# Side-chain swaps in a minibinder for ubiquitin-conjugating enzyme E2 J2

The target is ubiquitin-conjugating enzyme E2 J2 from Rhabditidae.

Target sequence: MAALLDLPPGVSIPPAGSASQAAVRRLQKDYTKLTQDPIDGIRALPNENNILEWHYCLKGSPDTPFAGGYYWGKVIFKENFPWSPPAITMITPNGRFATNVRLCLSISDYHPESWNPGWTVSAILIGLHSFMNENQPAAGSVSGSPQEQKNLASVSKEFNCRYREFRHFFPEFVKEWTGEVPTKNWVD

Starting binder: MKFTEEELRQAIEIELEMPIDIFLFLMGNGIAAGADPEEIVRLAEELMKKKGKDTTPLNSLKEKYLNQ

The predicted pose of the binder on its target:
């Protein structure tokens, strides 16, 4: 995991599935920018075996029902990025978005007419984080109450750590939460 | 019209940092995705001149997509 975060710009990750060489190079550049200019409350990195598949973890914003929660999900880029928007999903139960389905966001492939090919990965992640705090319904959203959202925030760390995939992409969070999150329910 | 002029300018500016053959391929992908070929060529030429770059490679786009 640390080796991916330390990789120099321009590192090729073959095979990238159906990714074009151009999409790969743009995403490598965006990763470098993200690591050089970190976004508060947002972590993200590509899958080392598929640069089109990114994992993110959002820290719930203070003064919201998501405070104290950590929300894991995926951004799946298309082979012709940046000319098409990505698909975005959230894995962690959250009471705002249905899990493991494509989210209908202005920055996602649900609204290609709203896509700006000049948006970087950083801009996409900032937009996702901001949209989570809004009450505007969209396809893929759910009608969770603030209390349900608070309850889900309180168990989000335990949910995430249960899965080997989360522990693979975000070992720094697993280490930080040592002693806080039980390990007996971990799945592999 | 698939993309606005400002959206195209932002995208082209980012991609001009790529090697020229990758850049040209990216511009072709944008045209295939619905970007206006005349706007892509005009904006690419404008931005390349601003950066002091040789615009001759754009002739391949003009020939392929603008019949020039």
């Amino acid at each position: 995991m640390a080796a991916l975060l330390d990789l120099p710009p321009g590192v090729s990750i073959p095979p990238a599935g159906s990714a074009s060489q151009a999409a790969v190079r743009r995403l490598q550049k965006d990763y470098t920018k993200l690591t050089q200019d970190p976004i508060d409350g947002i972590r993200a990195l590509p899958n080392e075996n598929n640069i089109l598949e990114w994992h993110y973890c959002l820290k719930g914003s203070p003064d919201t029902p998501f405070a104290g929660g950590y929300y894991w999900g995926k951004v799946i880029f298309k082979e012709n990025f940046p000319w098409s928007p990505p698909a975005i999903t959230m894995i962690t139960p959250n009471g705002r978005f249905a899990t493991n389905v494509r989210l209908c966001l202005s920055i996602s492939d649900y609204h290609p007419e709203s896509w700006n090919p000049g948006w970087t990965v950083s801009a996409i992640l900032i937009g996702l984080h901001s949209f989570m705090n809004e009450n505007q319904p969209a396809a893929g959203s759910v009608s969770g109450s603030p209390q349900e959202q608070k309850n889900l925030a309180s168990v989000s760390k335990e949910f995430n750590c249960r899965y080997r995939e989360f522990r693979h992409f975000f070992p720094e969070f697993v280490k930080e939460w040592t002693g806080e999150v039980p390990t007996k329910n971990w799945v592999d | 019209m698939k993309f606005t002029e400002e959206e195209l300018r932002q995208a082209i500016e980012i991609e001009l940092e790529m090697p020229i053959d990758i850049f040209l391929f990216l511009m072709g992908n944008g045209i295939a995705a619905g970007a206006d070929p005349e706007e892509i060529v005009r904006l690419a030429e404008e931005l390349m001149k601003k950066k002091g770059k040789d615009t001759t490679p754009l002739n391949s786009l003009k020939e392929k997509y603008l019949n020039q």

Every structure and outcome here reflects how a predictive model sees the interface, and none is a laboratory measurement.

## 1. N29F

Asn29, in the binder's second helix, only grazes the target's Trp83. With phenylalanine in its place, the design is predicted to bind worse than its parent, the starting sequence. No reliable binding mode emerges, so new contacts cannot be assigned, but the ring may be too large for this spot.

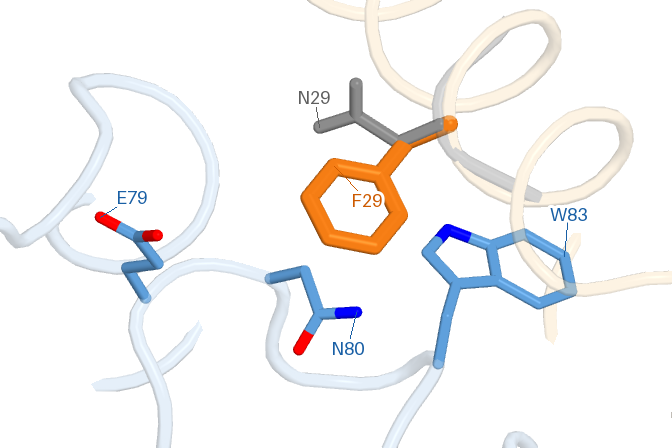
N29F, overlaid on the parent's pose near target Glu79, Asn80 and Trp83, with the old side chain gray, the new one orange and target residues blue. In every panel, a dashed line is a polar contact in that particular model; the text follows the consensus of the predictions, so the two can differ.

## 2. E15Y

Glu15, in the binder's first helix, forms a salt bridge with the target's Arg26. The swap to tyrosine is disfavored by the calculation, and the binder's placement becomes uncertain. Tyrosine has no negative charge to offer the arginine, which probably accounts for the loss.

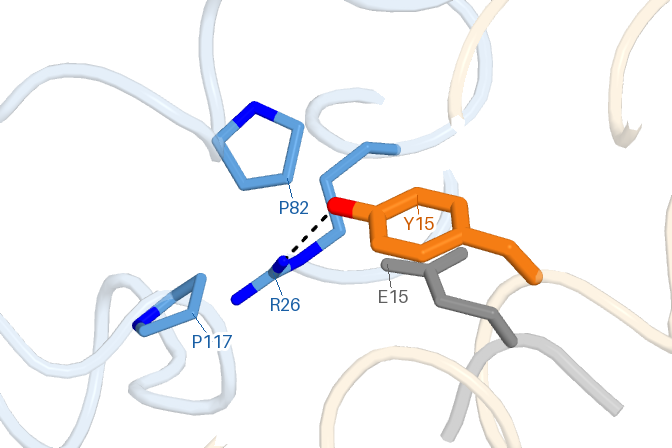
E15Y beside target Arg26, Pro82 and Pro117.

## 3. E7Q

Earlier in the same helix, Glu7 rests against the target's Asn116 and Pro117. With glutamine here the modelled interface improves, and this design becomes the parent. Gln7 touches the same two residues, so the contacts do not explain the gain. A neutral amide may simply be easier to shelter from water against these uncharged partners.

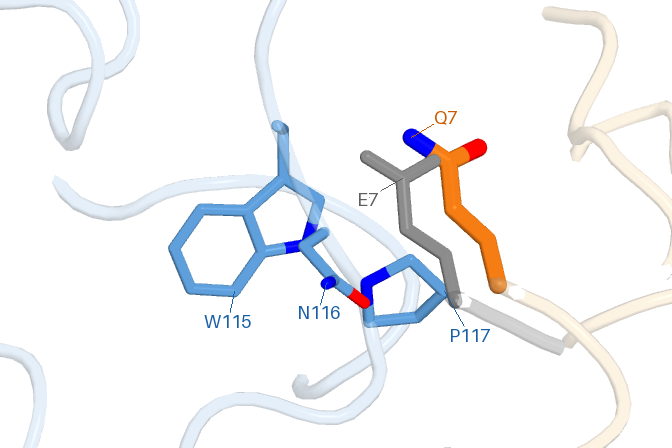
E7Q with target Trp115, Asn116 and Pro117.

## 4. M18F

Met18, in the loop after the binder's first helix, lies against the target's helical residues Arg25, Arg26 and Lys29. The phenylalanine design is expected to be a much weaker binder, and it has no dependable pose. Flexible methionine can presumably mold itself to the aliphatic stems of these side chains in a way a rigid ring cannot.

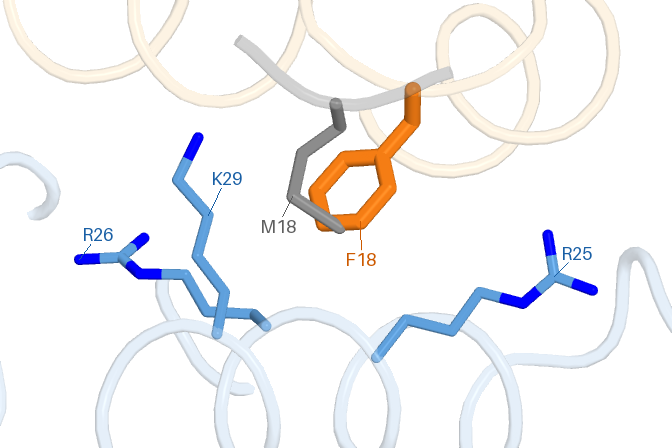
M18F among target Arg25, Arg26 and Lys29.

## 5. G30A

Gly30, in the binder's second helix, makes only glancing contact with the target's Trp83. Alanine adds a single methyl group, and the calculation strongly disfavors it. The complex is too uncertain to show a cause, but the helix may pass so close to the tryptophan that only glycine fits.

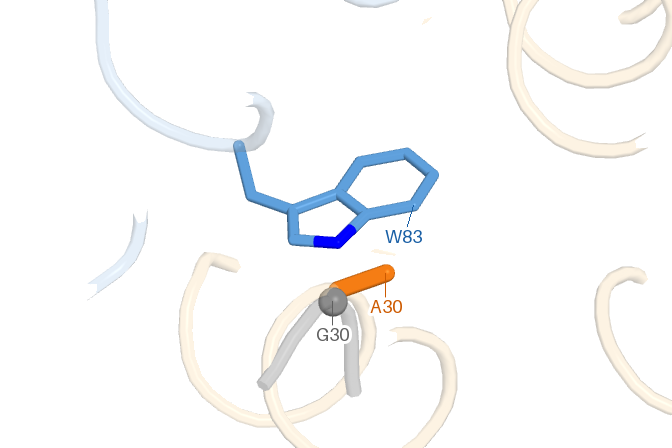
G30A next to target Trp83.

## 6. N29F

Phenylalanine is now placed at binder position 29 in the parent carrying E7Q, where Asn29 touches the target's Ala19. The result is a far poorer predicted binder, again without a trustworthy pose. The swap at position 7 evidently does nothing to accommodate the ring.

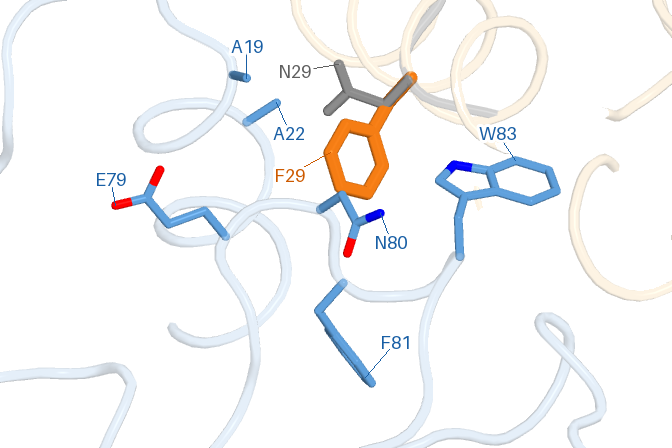
N29F, overlaid on the parent's pose, with target Ala19, Ala22, Glu79, Asn80, Phe81 and Trp83.

## 7. E15W

The binder's Glu15 both leans on the target's Arg26 and pairs with its charge. When tryptophan replaces it, the modelled interface deteriorates sharply and no convincing arrangement of the two chains is found. Aromatic rings can stack on arginine, but both tried here fall short, suggesting a need for the charge, the slimmer shape, or both.

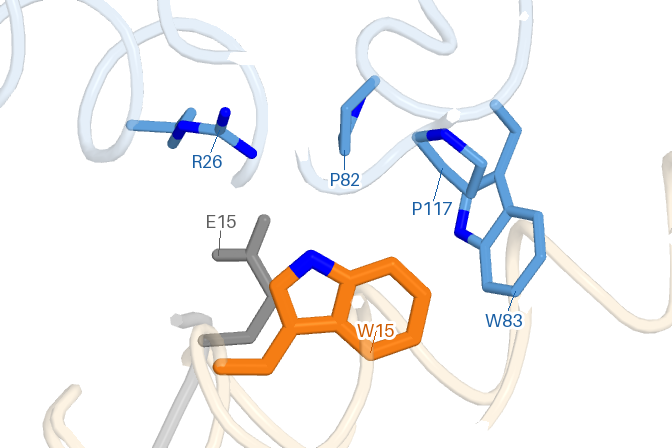
E15W with target Arg26, Pro82, Trp83 and Pro117.

## 8. F25E

Phe25, in the binder's second helix, contacts the target's Gly17. With glutamate instead, the design is predicted to bind much better and takes over as the parent. Glu25 sits against the target's Ala22, and the binder's Asn29 gains a hydrogen bond to the target's Ser20. This is where a target helix begins, and exposed backbone NH groups at such sites tend to welcome a carboxylate. Removing the ring may also let the binder settle more closely.

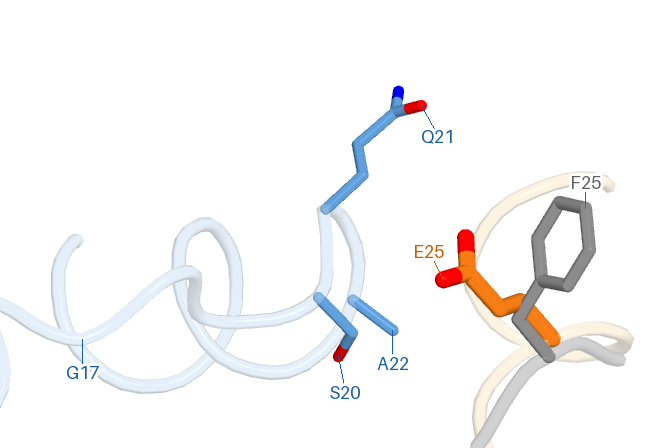
F25E near target Gly17, Ser20, Gln21 and Ala22.

## 9. N29F

In the parent carrying E7Q and F25E, the binder's Asn29 hydrogen-bonds to the target's Ser20. Exchanging it for phenylalanine is heavily disfavored by the calculation.

This time the contacts can be read: Phe29 lies against the target's Ser20 and Asn80, without the hydrogen bond. Elsewhere, the binder's Ile14 gains a backbone hydrogen bond to the target's Lys29, and Glu15 packs less against Arg26. The ring is also disfavored in parents lacking the Ser20 bond, so bulk in a polar spot is the likelier common cause.

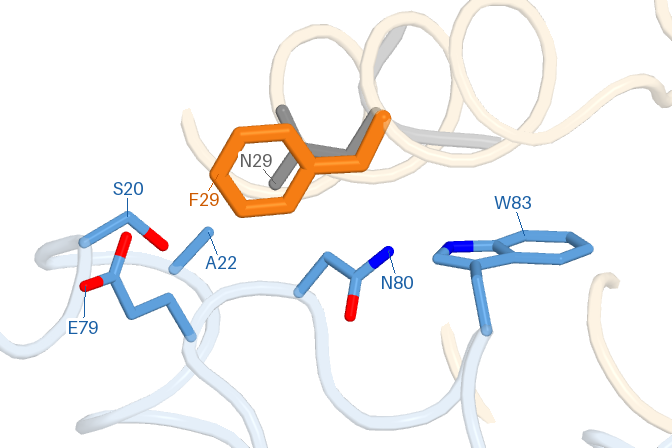
N29F with target Ser20, Ala22, Glu79, Asn80 and Trp83.

## 10. I14S

Ile14, in the binder's first helix, covers the target's Gly118. Serine at this position gives a poorer predicted binder.

Ser14 leaves Gly118 and makes a backbone hydrogen bond to the target's Lys29. The binder's Glu15 gains a salt bridge to that lysine but packs less against Arg26, while its Met1 reaches the target's Trp115. The binder's Gln7, however, comes away from Asn116 and Pro117. A sizeable nonpolar side chain probably helps seat the helix on this target loop.

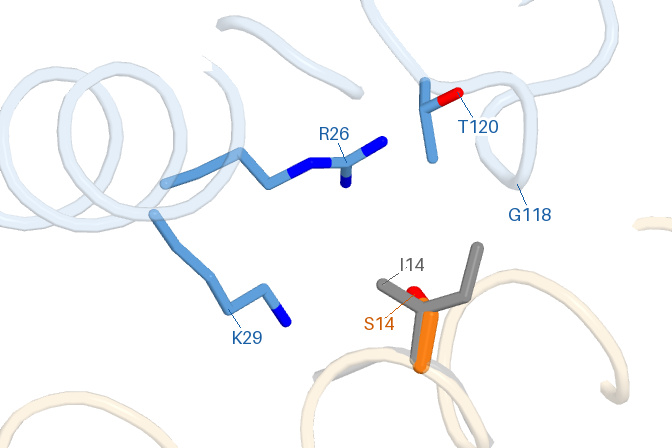
I14S with target Arg26, Lys29, Gly118 and Thr120.

## 11. M27F

Met27, in the binder's second helix, touches the target's Trp83. The swap to phenylalanine leaves predicted binding essentially unchanged, and the parent is retained.

Phe27 makes no consistent contact with the target. The binder's Ile14 picks up contacts with the target's Arg26 and Lys29, and its Pro19 with Arg25, while its Glu17 loses Lys29 and its Glu25 loses Ala22. These shifts may cancel, or the methionine's contact may contribute little.

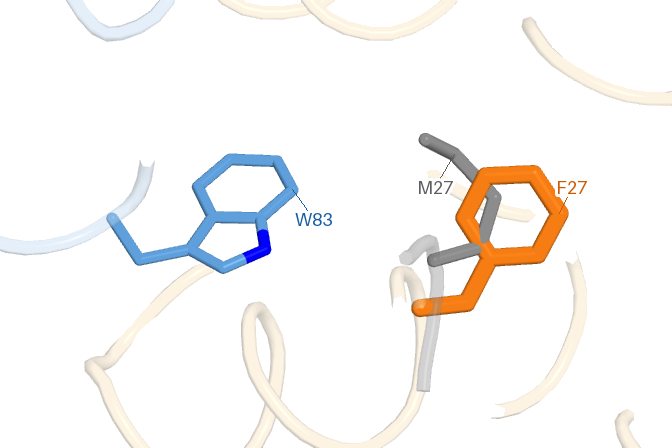
M27F beside target Trp83.

## 12. I22W

Ile22, in the binder's second helix, nestles against the target's Gln21, Ala22 and Arg25. Tryptophan here is expected to make a weaker binder.

Trp22 still reaches Gln21 and Arg25, but the target's Ala22 loses contact with both it and the binder's Glu25. The salt bridge to the target's Lys29 passes from the binder's Glu17 to Glu15, and Ile14 gains contacts with Arg26 and Lys29. The large indole plausibly holds the binder away from the start of the target helix.

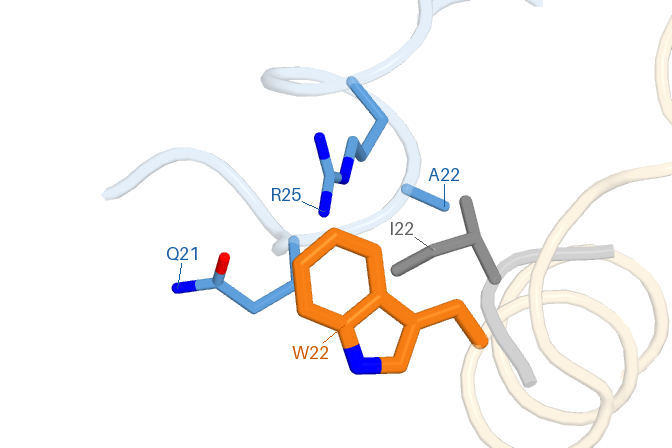
I22W against target Gln21, Ala22 and Arg25.

## 13. L26S

Leu26, in the binder's second helix, touches the target's Ala22 and makes a backbone hydrogen bond to Trp83. Serine is favored by the calculation, and the swap is carried forward with E7Q and F25E.

Ser26 gives up Ala22, keeps the backbone bond and adds a second hydrogen bond to Trp83. The binder's Glu25 now bonds to the backbone of the target's Gln21, Ile14 meets Arg26, and Glu15 shifts its packing from Arg26 to Pro82. The small polar side chain appears to supply a useful bond while letting its neighbors fit more snugly.

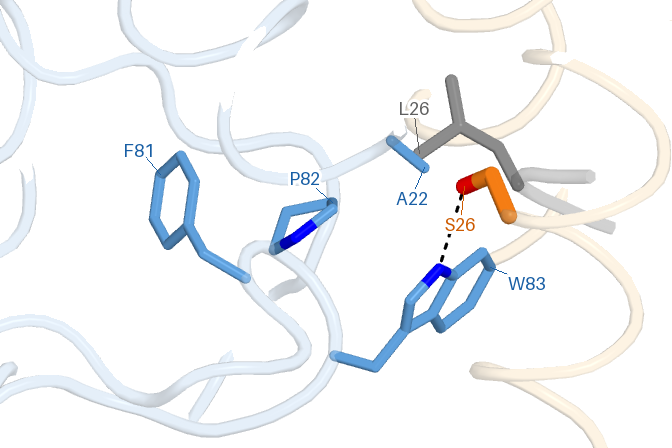
L26S with target Ala22, Phe81, Pro82 and Trp83.

## 14. E17Q

Glu17, at the end of the binder's first helix, lies along the target's Lys29 and forms a salt bridge with it. With glutamine, the modelled interface neither improves nor deteriorates appreciably, so the parent stands. Gln17 keeps the packing and hydrogen-bonds to the lysine, which suggests that a neutral polar partner suffices.

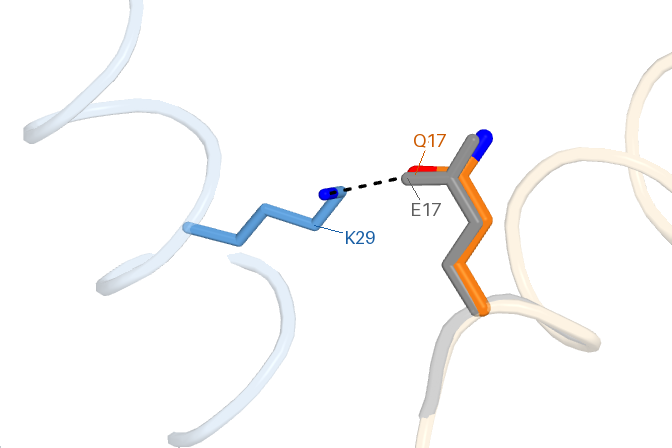
E17Q beside target Lys29.

## 15. P19D

Pro19, in the loop between the binder's first two helices, rests on the target's Arg25. The aspartate design is predicted to bind about as well as the parent and is not carried forward. Asp19 forms a salt bridge with Arg25, while the binder's Met1 gains contact with the target's Pro112 and its Met18 loses Lys29. The new ion pair may do no more than repay the lost packing and proline rigidity.

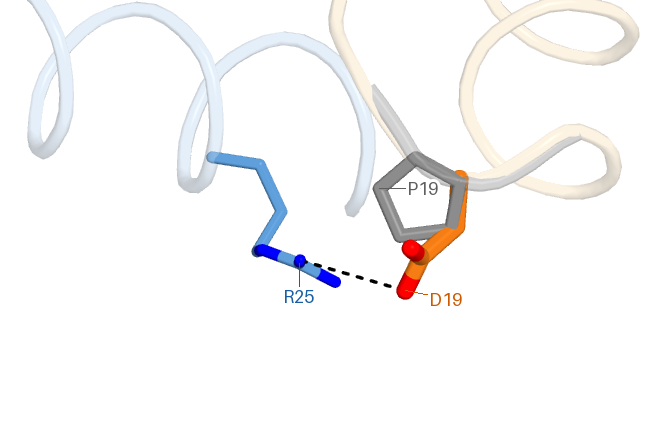
P19D next to target Arg25.

## 16. I40V

Ile40, in the binder's third helix, just brushes the target's Trp83. Shortening it to valine makes little difference to the calculation, and isoleucine stays. Val40 has no lasting target contact, and the binder's Glu25 loses its bond to the backbone of the target's Gln21. Position 40 seems peripheral, and that single bond may not be decisive.

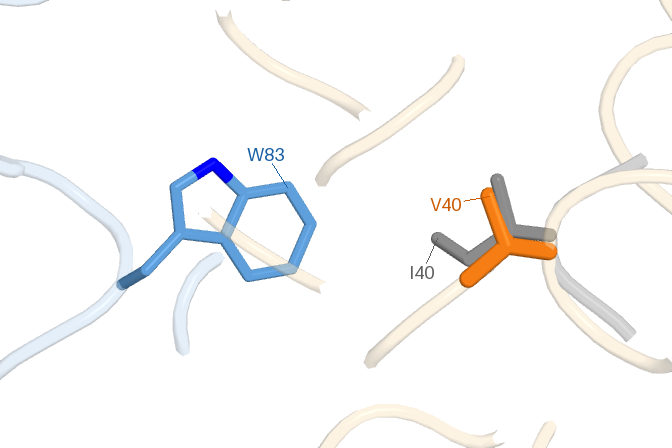
I40V near target Trp83.

## The best design

Design 13, carrying E7Q+F25E+L26S, is the best overall. It is predicted to bind much better than the starting sequence, with a confidently modelled interface.

Final binder: MKFTEEQLRQAIEIELEMPIDIFLESMGNGIAAGADPEEIVRLAEELMKKKGKDTTPLNSLKEKYLNQ

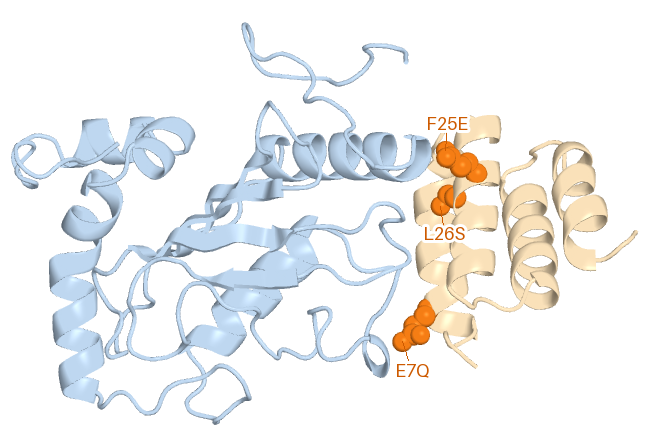
The whole final complex, with the target pale blue, the binder pale orange and the side chains that differ from the start as orange spheres.

## What this target wants from a binder

The predictions favor a nonpolar patch over the target's Trp83 and Pro117, supplied by the binder's Phe3, Leu8 and Ala11, though these three were never varied. Beside it, the binder's Gln7 and Gln10 meet the target's Asn116, with the neutral amide preferred to glutamate at position 7. Isoleucine is preferred to serine at position 14, against the target's Gly118 and Arg26.

Along the target's basic helix, the calculations favor the binder's Glu15 for Arg26, flexible Met18 across Arg25, Arg26 and Lys29, and compact Ile22 near Ala22. Negative charge is not rewarded everywhere: glutamine serves as well at binder position 17, and aspartate adds nothing at 19. Positions 27 and 40 also tolerate the swaps tried.

In the binder's second helix, the predictions favor polar or small residues. Glu25 bonds to the backbone of the target's Gln21 and Ala22, Ser26 to Trp83 and Asn29 to Ser20, while Gly30 presumably leaves room for Trp83. The main thing to avoid is added bulk, since the aromatic rings tried at binder positions 15, 18, 22 and 29, and even a methyl group at 30, all weaken predicted binding.